Biochemist: The target is a bacterial DUF433 domain-containing protein: MPTVQRSIRIQEKTFREIEQIVRESGKEFSAVTNELLEEAVRMQRCSGIVFSEGTAGRRARIAGTGIEVWEVIGAYKSVNKDFNRLQKAYHWLTGQQLRSAVGYYRAYPEEIDRLIKQNEELTREDVHKRYPFLVRGSR

The starting nanobody, numbered sequentially along its chain, is: QVQLQESGGGLVQAGGSLRLSCAASGSIAGALLMTWYRQAPGKQREWVATMLQSGRTNYASSVEGRFTLSRDNAKNTVYLQMNSLKPEDTAVYYCNLFIQGVHYWGQGTQVTVSS

Predicted structure:
């Protein structure tokens, strides 16, 4: 994608902290900085959401829980977006925690739909490898 | 339809351990939530622990640190390792899988912890 160039001054302490992340991750400075900026913008727009490393990169999670947004939204869709049924399935979470996940999905639906689809594809492949004689419903 | 069979319950002395198994008749790879509940005589069913499809686990405060969820997708089985058992853990333990918006339940397995 498209990028833009702008010059900024970074406070020295902040710059050193970014450089430490660069050294620890092995990523390029611009990659780390772009990730941090994007996540900060998304957290400004979407309360109750944090980002942390997952198997396929950094993923949005409900703060304080470690639960990834795409998992919750997958469940939400499976109950035809009935919030009360979602809440019953995730009864140990608050309604606000679940609404944070729904709010993030409304802001970034393409990201979340892609992750749900990826998970569905991996699950289907695993079933077909283990049970090649089984026929699941059409997709 | 997925059918579930719990096993591994029994009588154990306080401080002991048991491992419960929940064997499914089909693949558990598509389960969004894999949950254990328990019900003591005369009490309401109580949530014990849940594993998400990602493998992340959540525990009721009464069992955290003593109970551990795991799964074996090759055997289509969910496990509950119960350590440091207390008489208060005495109950029928039920397995529940949440697959494509549907909850599947087993018949339960009795755990009795003697003092």

Structural biologist: Every structure and effect on binding here comes from computation rather than experiment.

Biochemist: The binder's Leu33 in CDR1 rests on target Ala89 and Tyr90, and its Asn58 in CDR2 on Trp92. Does phenylalanine in place of Leu33, with leucine in place of Asn58, gain affinity?

Structural biologist: No, predicted affinity falls. The mutant has no reliable binding pose, and the two mutations can't be separated.

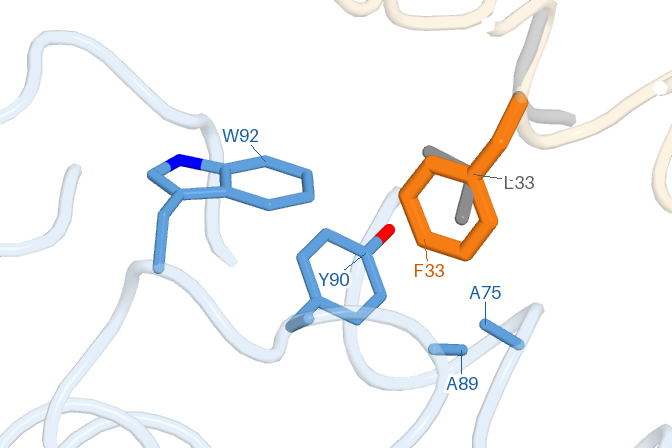
Phenylalanine in place of Leu33, overlaid on the earlier pose near Ala89, Tyr90 and Trp92, with the old side chain gray, the new orange and target residues blue. These views use one predicted model apiece and draw its polar contacts as dashes; a bond that most other predictions lack is treated as absent in the text.

Biochemist: Ser54 in CDR2 hydrogen-bonds to target Glu71, and the backbone of Gly101 in CDR3 to target Arg85. Should isoleucine in place of Ser54, plus threonine in place of Gly101, count as gaining binding?

Structural biologist: No, predicted binding drops sharply, with no dependable pose. Isoleucine lacks serine's hydroxyl and threonine restricts the backbone, so either could be responsible.

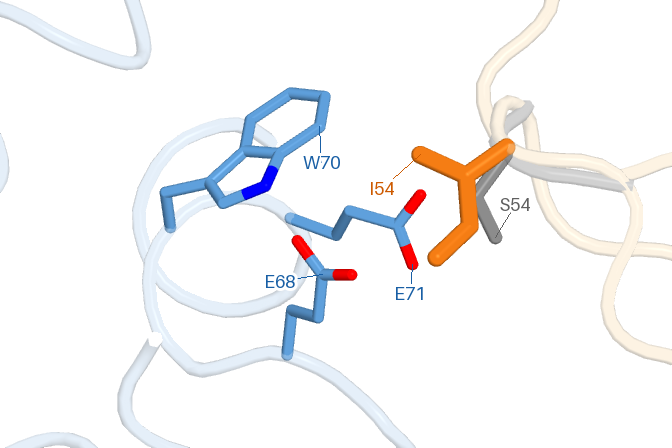
Isoleucine in place of Ser54, overlaid on the earlier pose near target Glu68, Trp70 and Glu71.

Biochemist: Like Leu33, Phe98 in CDR3 touches target Ala89, and it also meets Val79. Do asparagine in place of Leu33 and valine in place of Phe98 weaken or strengthen binding?

Structural biologist: They greatly weaken it in the model, and no convincing pose emerges. Together they probably strip too much nonpolar surface from around Ala89.

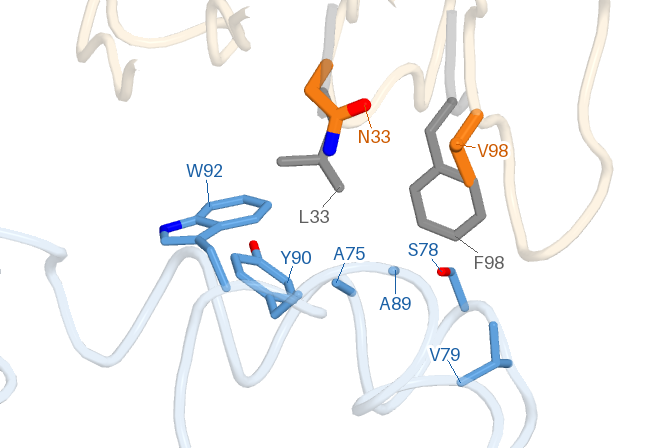
Asparagine in place of Leu33 and valine in place of Phe98, overlaid on the earlier pose near target Val79, Ala89 and Tyr90.

Biochemist: Thr50 in CDR2 lies against target Trp92. Would arginine in place of Thr50, with phenylalanine in place of Leu33, be worth keeping?

Structural biologist: No, predicted binding declines steeply, and the placement is uncertain. Both side chains grow, perhaps crowding this hydrophobic patch.

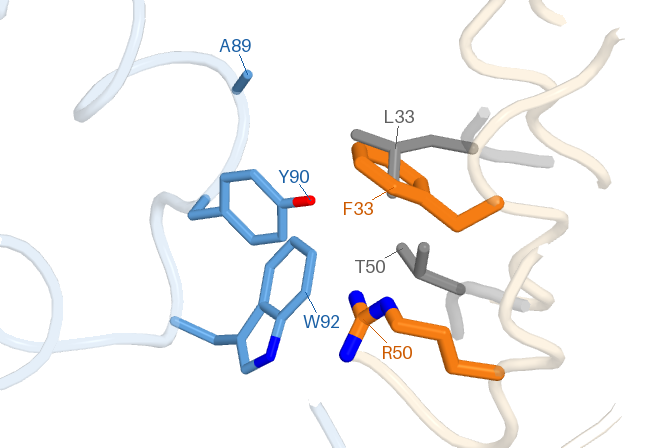
Phenylalanine in place of Leu33 and arginine in place of Thr50, near target Ala89, Tyr90 and Trp92.

Biochemist: Take threonine in place of Gly101 alone, where the backbone bonds to target Arg85. Positive, negative or null for affinity?

Structural biologist: Strongly negative, by prediction, again without a trustworthy pose. The loop may need glycine's flexibility or small size. This could account for the earlier loss alongside Ile54, whose own effect remains unknown.

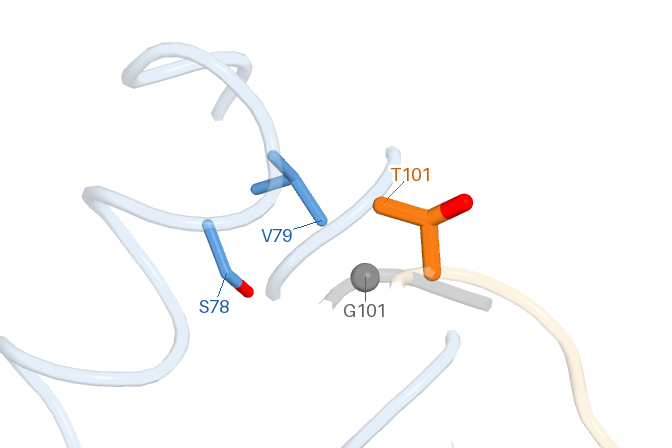
Threonine in place of Gly101, near target Ser78 and Val79.

Biochemist: Leu32 in CDR1 touches target Ala75. Arg56 in CDR2 lies on target Gly66 and Ile67, bonding to the Gly66 backbone, close to the like-charged Arg61. Would lysine in place of Leu32 and tryptophan in place of Arg56 leave binding unaffected?

Structural biologist: No, computed binding drops heavily, and no pose is convincing. Any relief of repulsion may be outweighed by tryptophan's bulk or by lysine's charge beside Ala75.

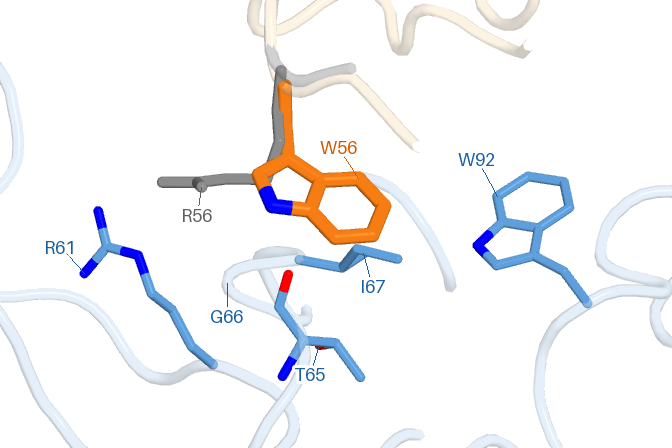
Tryptophan in place of Arg56, overlaid on the earlier pose near target Arg61, Gly66 and Ile67.

Biochemist: Is tyrosine in place of Leu32, over target Ala75, a gain-of-affinity mutation?

Structural biologist: Yes, predicted affinity improves, and this mutant replaces the start as the working design. Tyrosine covers Gly74 as well as Ala75 and hydrogen-bonds to the Gly74 backbone, which plausibly helps it sit along that helix.

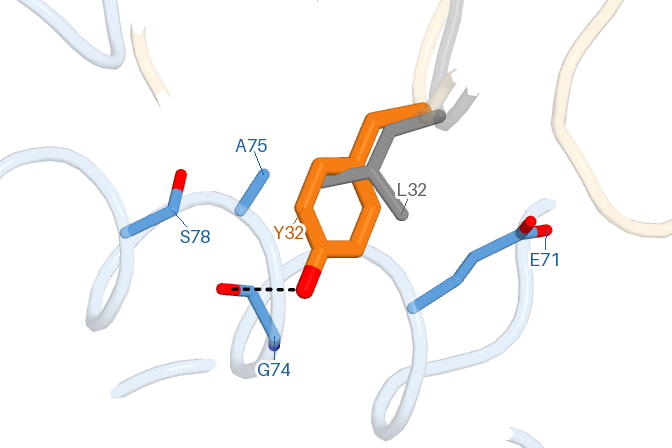
Tyrosine in place of Leu32, near target Gly74, Ala75 and Ser78.

Biochemist: Gly30 in CDR1 only grazes target Thr123, while Arg56 still sits near target Arg61. Should serine in place of Gly30 and serine in place of Arg56 be considered a gain?

Structural biologist: Yes, the mutant gains predicted binding, and both serines join the working design. Ser30 still just brushes Thr123. Ser56 keeps the bond to the Gly66 backbone, with less packing but no charge conflict. Relieved repulsion is a reasonable guess, though neither mutation is isolated.

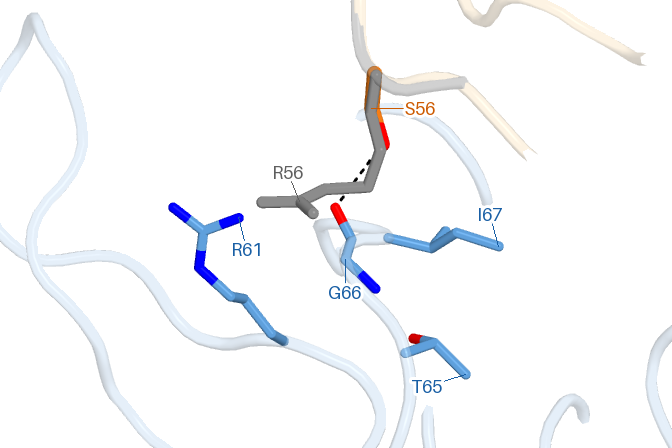
Serine in place of Arg56, near target Arg61, Gly66 and Ile67.

Biochemist: Leu52 in CDR2 contacts target Ile67 and Glu71. Does valine in place of Leu52 weaken or strengthen binding?

Structural biologist: It strengthens predicted binding and is carried forward. Valine keeps those contacts and adds Trp92. The binder's Gln53 now lies against Trp70 and Glu71, and its Ser56 against Gly66. The shorter side chain seems to let CDR2 settle closer, outweighing lost hydrogen bonds from binder Tyr37, Gln53 and Asn76 to target His91, Asn119 and Tyr131, respectively.

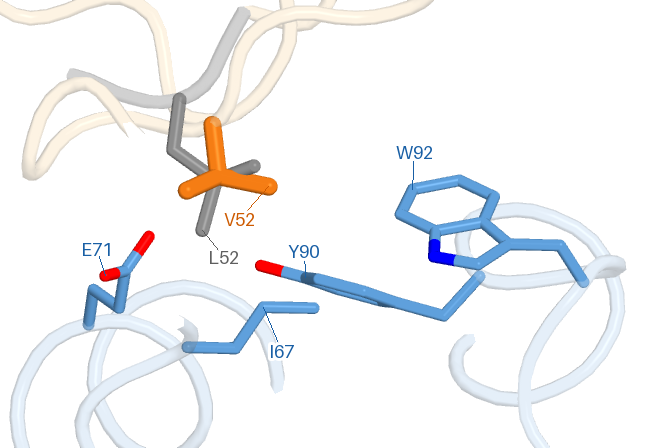
Valine in place of Leu52, near target Ile67, Glu71 and Trp92.

Biochemist: Leu33 still rests on target Ala89 and Tyr90. Would phenylalanine in place of Leu33, by itself, be worth keeping?

Structural biologist: No, modelled binding declines sharply. The ring adds contacts with Ala75 and Trp92, but binder Phe98 leaves Ala89, Gln53 stops packing against Glu71, and Gly101 loses a backbone bond to target Ser78. It probably wedges the surfaces apart, consistent with both earlier mutants carrying it.

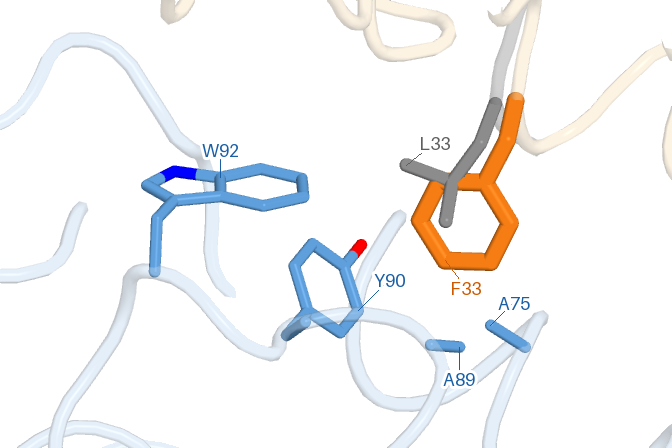
Phenylalanine in place of Leu33, near target Ala75, Ala89, Tyr90 and Trp92.

Biochemist: Ala29 in CDR1 skims target Thr123, and Tyr32 now spans Gly74, Ala75 and Ser78. How would you rate serine in place of Ala29 with leucine in place of Tyr32?

Structural biologist: Null, most likely: predicted affinity hardly moves, so the working design stands. Leucine touches only Ala75, and binder Gln53 loses its packing on Glu71. However, Ser29 hydrogen-bonds to target Asp126, and binder Asn76 regains Tyr131. Gains and losses may cancel.

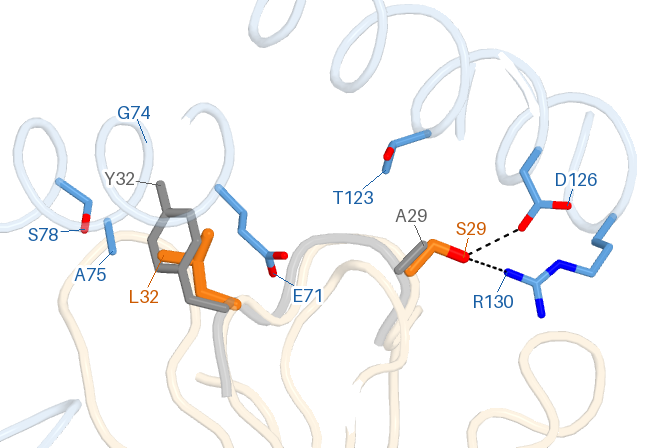
Leucine in place of Tyr32 and serine in place of Ala29, near target Gly74, Ala75 and Asp126.

Biochemist: Tyr32 retains those helix contacts, and Asn58 both touches and hydrogen-bonds to target Trp92. Would alanine in place of Tyr32 and tyrosine in place of Asn58 leave binding unaffected?

Structural biologist: No, predicted binding rises, making this the working design. Ala32 makes only glancing contact with Ala75 and Tyr90, while Tyr58 lies against Ile67 and Trp92 and bonds to the Gly66 backbone. I infer that Tyr58 more than compensates, though the pair doesn't prove it.

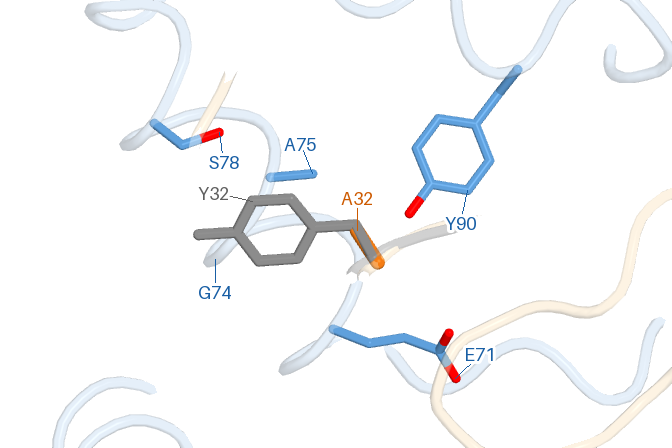
Alanine in place of Tyr32, near target Gly74, Ala75 and Tyr90.

Biochemist: Ser56 touches target Gly66, beside the Tyr58 contacts. Does arginine in place of Ser56, with tryptophan in place of Tyr58, gain affinity?

Structural biologist: No, predicted affinity falls steeply, with no reliable pose. Arginine may revive the repulsion from target Arg61, and tryptophan may not fit where tyrosine does.

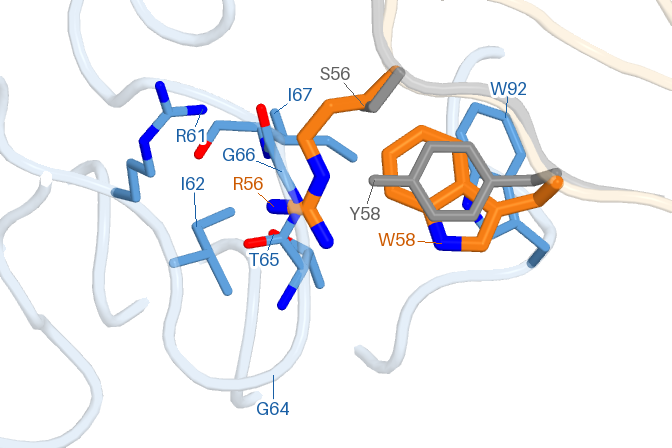
Tryptophan in place of Tyr58 and arginine in place of Ser56, overlaid on the earlier pose near target Arg61, Gly66 and Trp92.

Biochemist: Phe98 covers target Val79 and Ala89. Should leucine in place of Phe98 count as gaining binding?

Structural biologist: No, it loses predicted binding. Leucine scarcely reaches Ala89, loses Val79, and the pose shifts. The patch apparently needs the ring's reach, which also fits the earlier mutant with valine here.

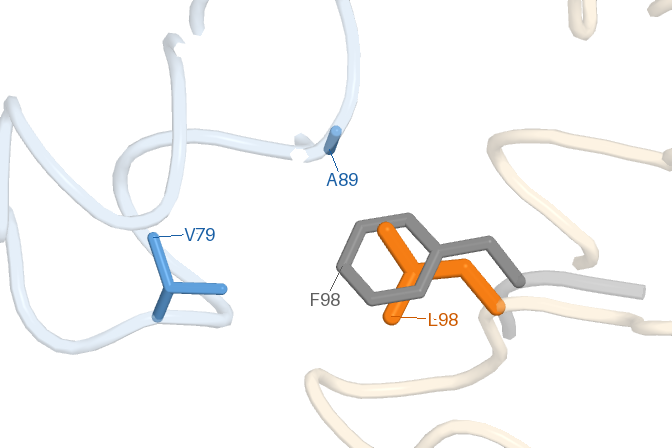
Leucine in place of Phe98, near target Val79 and Ala89.

Biochemist: Tyr58 bonds to the target's Gly66 backbone and lies on Ile67 and Trp92. Does phenylalanine in place of Tyr58 weaken or strengthen binding?

Structural biologist: It weakens predicted binding greatly. The nanobody adopts another pose, with Phe58 against target Leu122, Thr123, Arg124 and Val127. Only a hydroxyl is removed, so its bond to Gly66 probably helps anchor the ring.

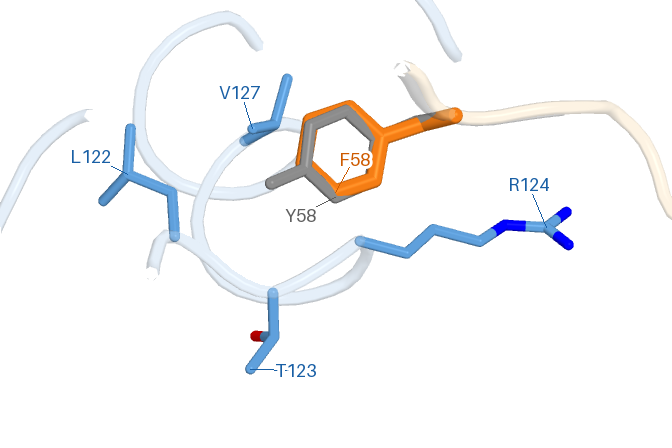
Phenylalanine in place of Tyr58, near target Leu122, Thr123, Arg124 and Val127, with the earlier binder superimposed.

Biochemist: Ser54 now touches target Glu68 and hydrogen-bonds to the Gly66 backbone and to Glu71. Would glycine in place of Ser54 be worth keeping?

Structural biologist: No, computed binding declines sharply. Only its backbone bond to Glu71 survives. Serine's hydroxyl probably ties CDR2 to this acidic region, and glycine may also loosen the loop.

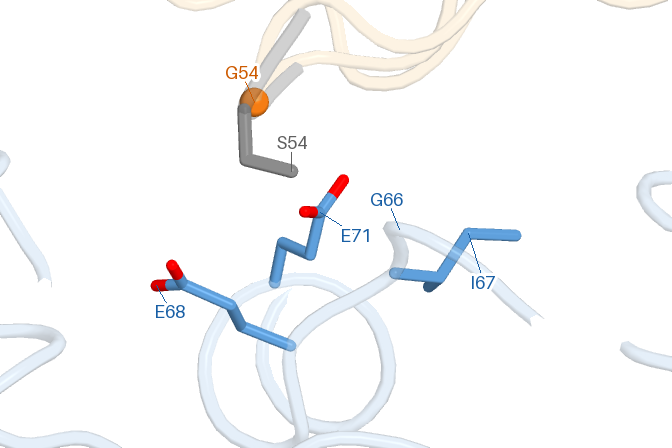
Glycine in place of Ser54, near target Gly66, Glu68 and Glu71.

Biochemist: With Tyr58 on target Gly66, Ile67 and Trp92, and Phe98 on Val79 and Ala89, rate tryptophan in place of Tyr58 plus tyrosine in place of Phe98.

Structural biologist: Strongly negative, by prediction. The pose changes, putting Trp58 against target Leu122, Thr123, Arg124 and Val127, and Tyr98 against Tyr131 and Phe133. The resemblance to the Phe58 mutant suggests that losing Tyr58 matters, leaving Tyr98's own effect unclear.

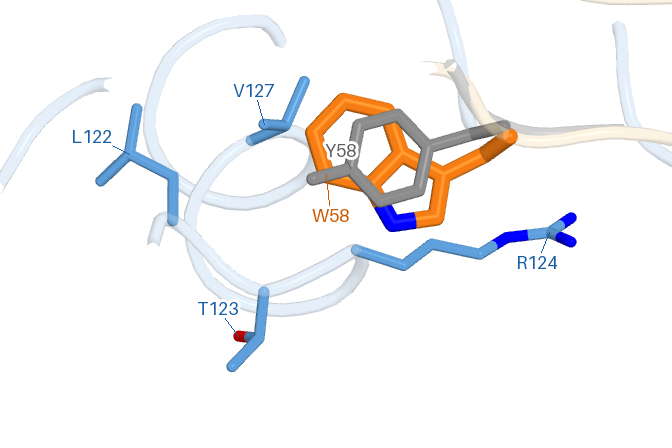
Tryptophan in place of Tyr58, near target Leu122, Thr123, Arg124 and Val127, with the earlier binder superimposed.

Biochemist: Gln53 lies on target Trp70 and Glu71, its backbone bonding to Glu71, and Ser56 touches Gly66. Would arginine in place of Gln53 and threonine in place of Ser56 leave binding unaffected?

Structural biologist: No, predicted binding drops heavily. Thr56 keeps Gly66 and adds a bond to its backbone, but Arg53 retains only Trp70, forming no salt bridge with Glu71. Binder Val52 loses Glu71 too, and Ser54 loses Glu68 and its own backbone bond to Glu71. Either larger side chain might be displacing CDR2.

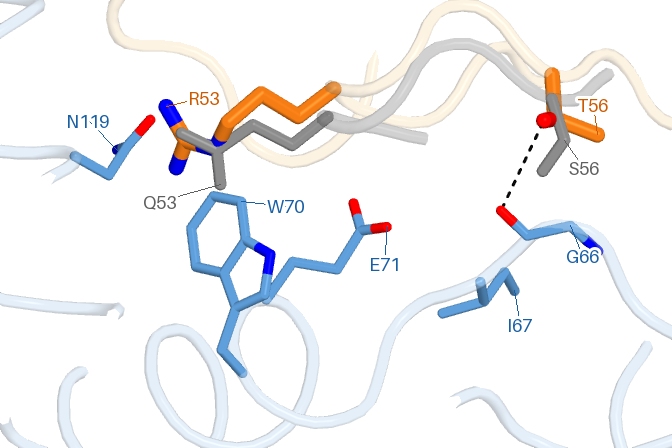
Arginine in place of Gln53 and threonine in place of Ser56, near target Gly66, Trp70 and Glu71.

Biochemist: Which design comes out best overall?

Structural biologist: The working design carrying Ser30, Ala32, Val52, Ser56 and Tyr58, which has a confidently modelled interface and far better predicted binding than the start: QVQLQESGGGLVQAGGSLRLSCAASGSIASAALMTWYRQAPGKQREWVATMVQSGSTYYASSVEGRFTLSRDNAKNTVYLQMNSLKPEDTAVYYCNLFIQGVHYWGQGTQVTVSS

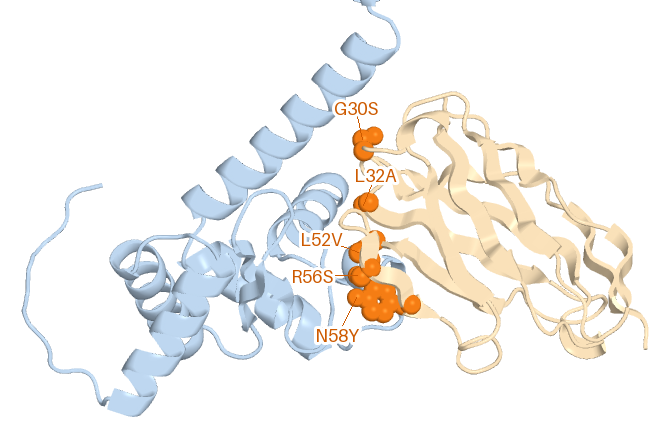
The whole final complex, with the target pale blue, the binder pale orange and side chains that differ from the start as orange spheres.

Biochemist: What does this target want from a binder?

Structural biologist: The predictions favor a compact CDR2 against the target's stretch from Gly66 to Glu71. On the binder, that means valine at 52, Gln53 against Trp70 and Glu71, the Ser54 hydroxyl for hydrogen bonding, and a small uncharged residue at 56. Position 58 is best served by tyrosine, with its ring on Ile67 and Trp92 and its hydroxyl toward Gly66.

They also favor closely fitted nonpolar side chains around target Ala89: leucine at binder position 33 and phenylalanine at 98, with glycine kept at 101. Binder Trp47 and Thr50 rest on target Trp92, and framework Asn73 and Asn76 bond to target Arg130. Binder position 32 appears more tolerant, accepting leucine, tyrosine or alanine.

The changes to avoid are phenylalanine at 33, threonine at 101, a smaller side chain at 98, removing the hydroxyl at 54 or 58 and, less certainly, positive charge near target Arg61. Extra contacts at one position can cost predicted binding if neighboring loops lose theirs.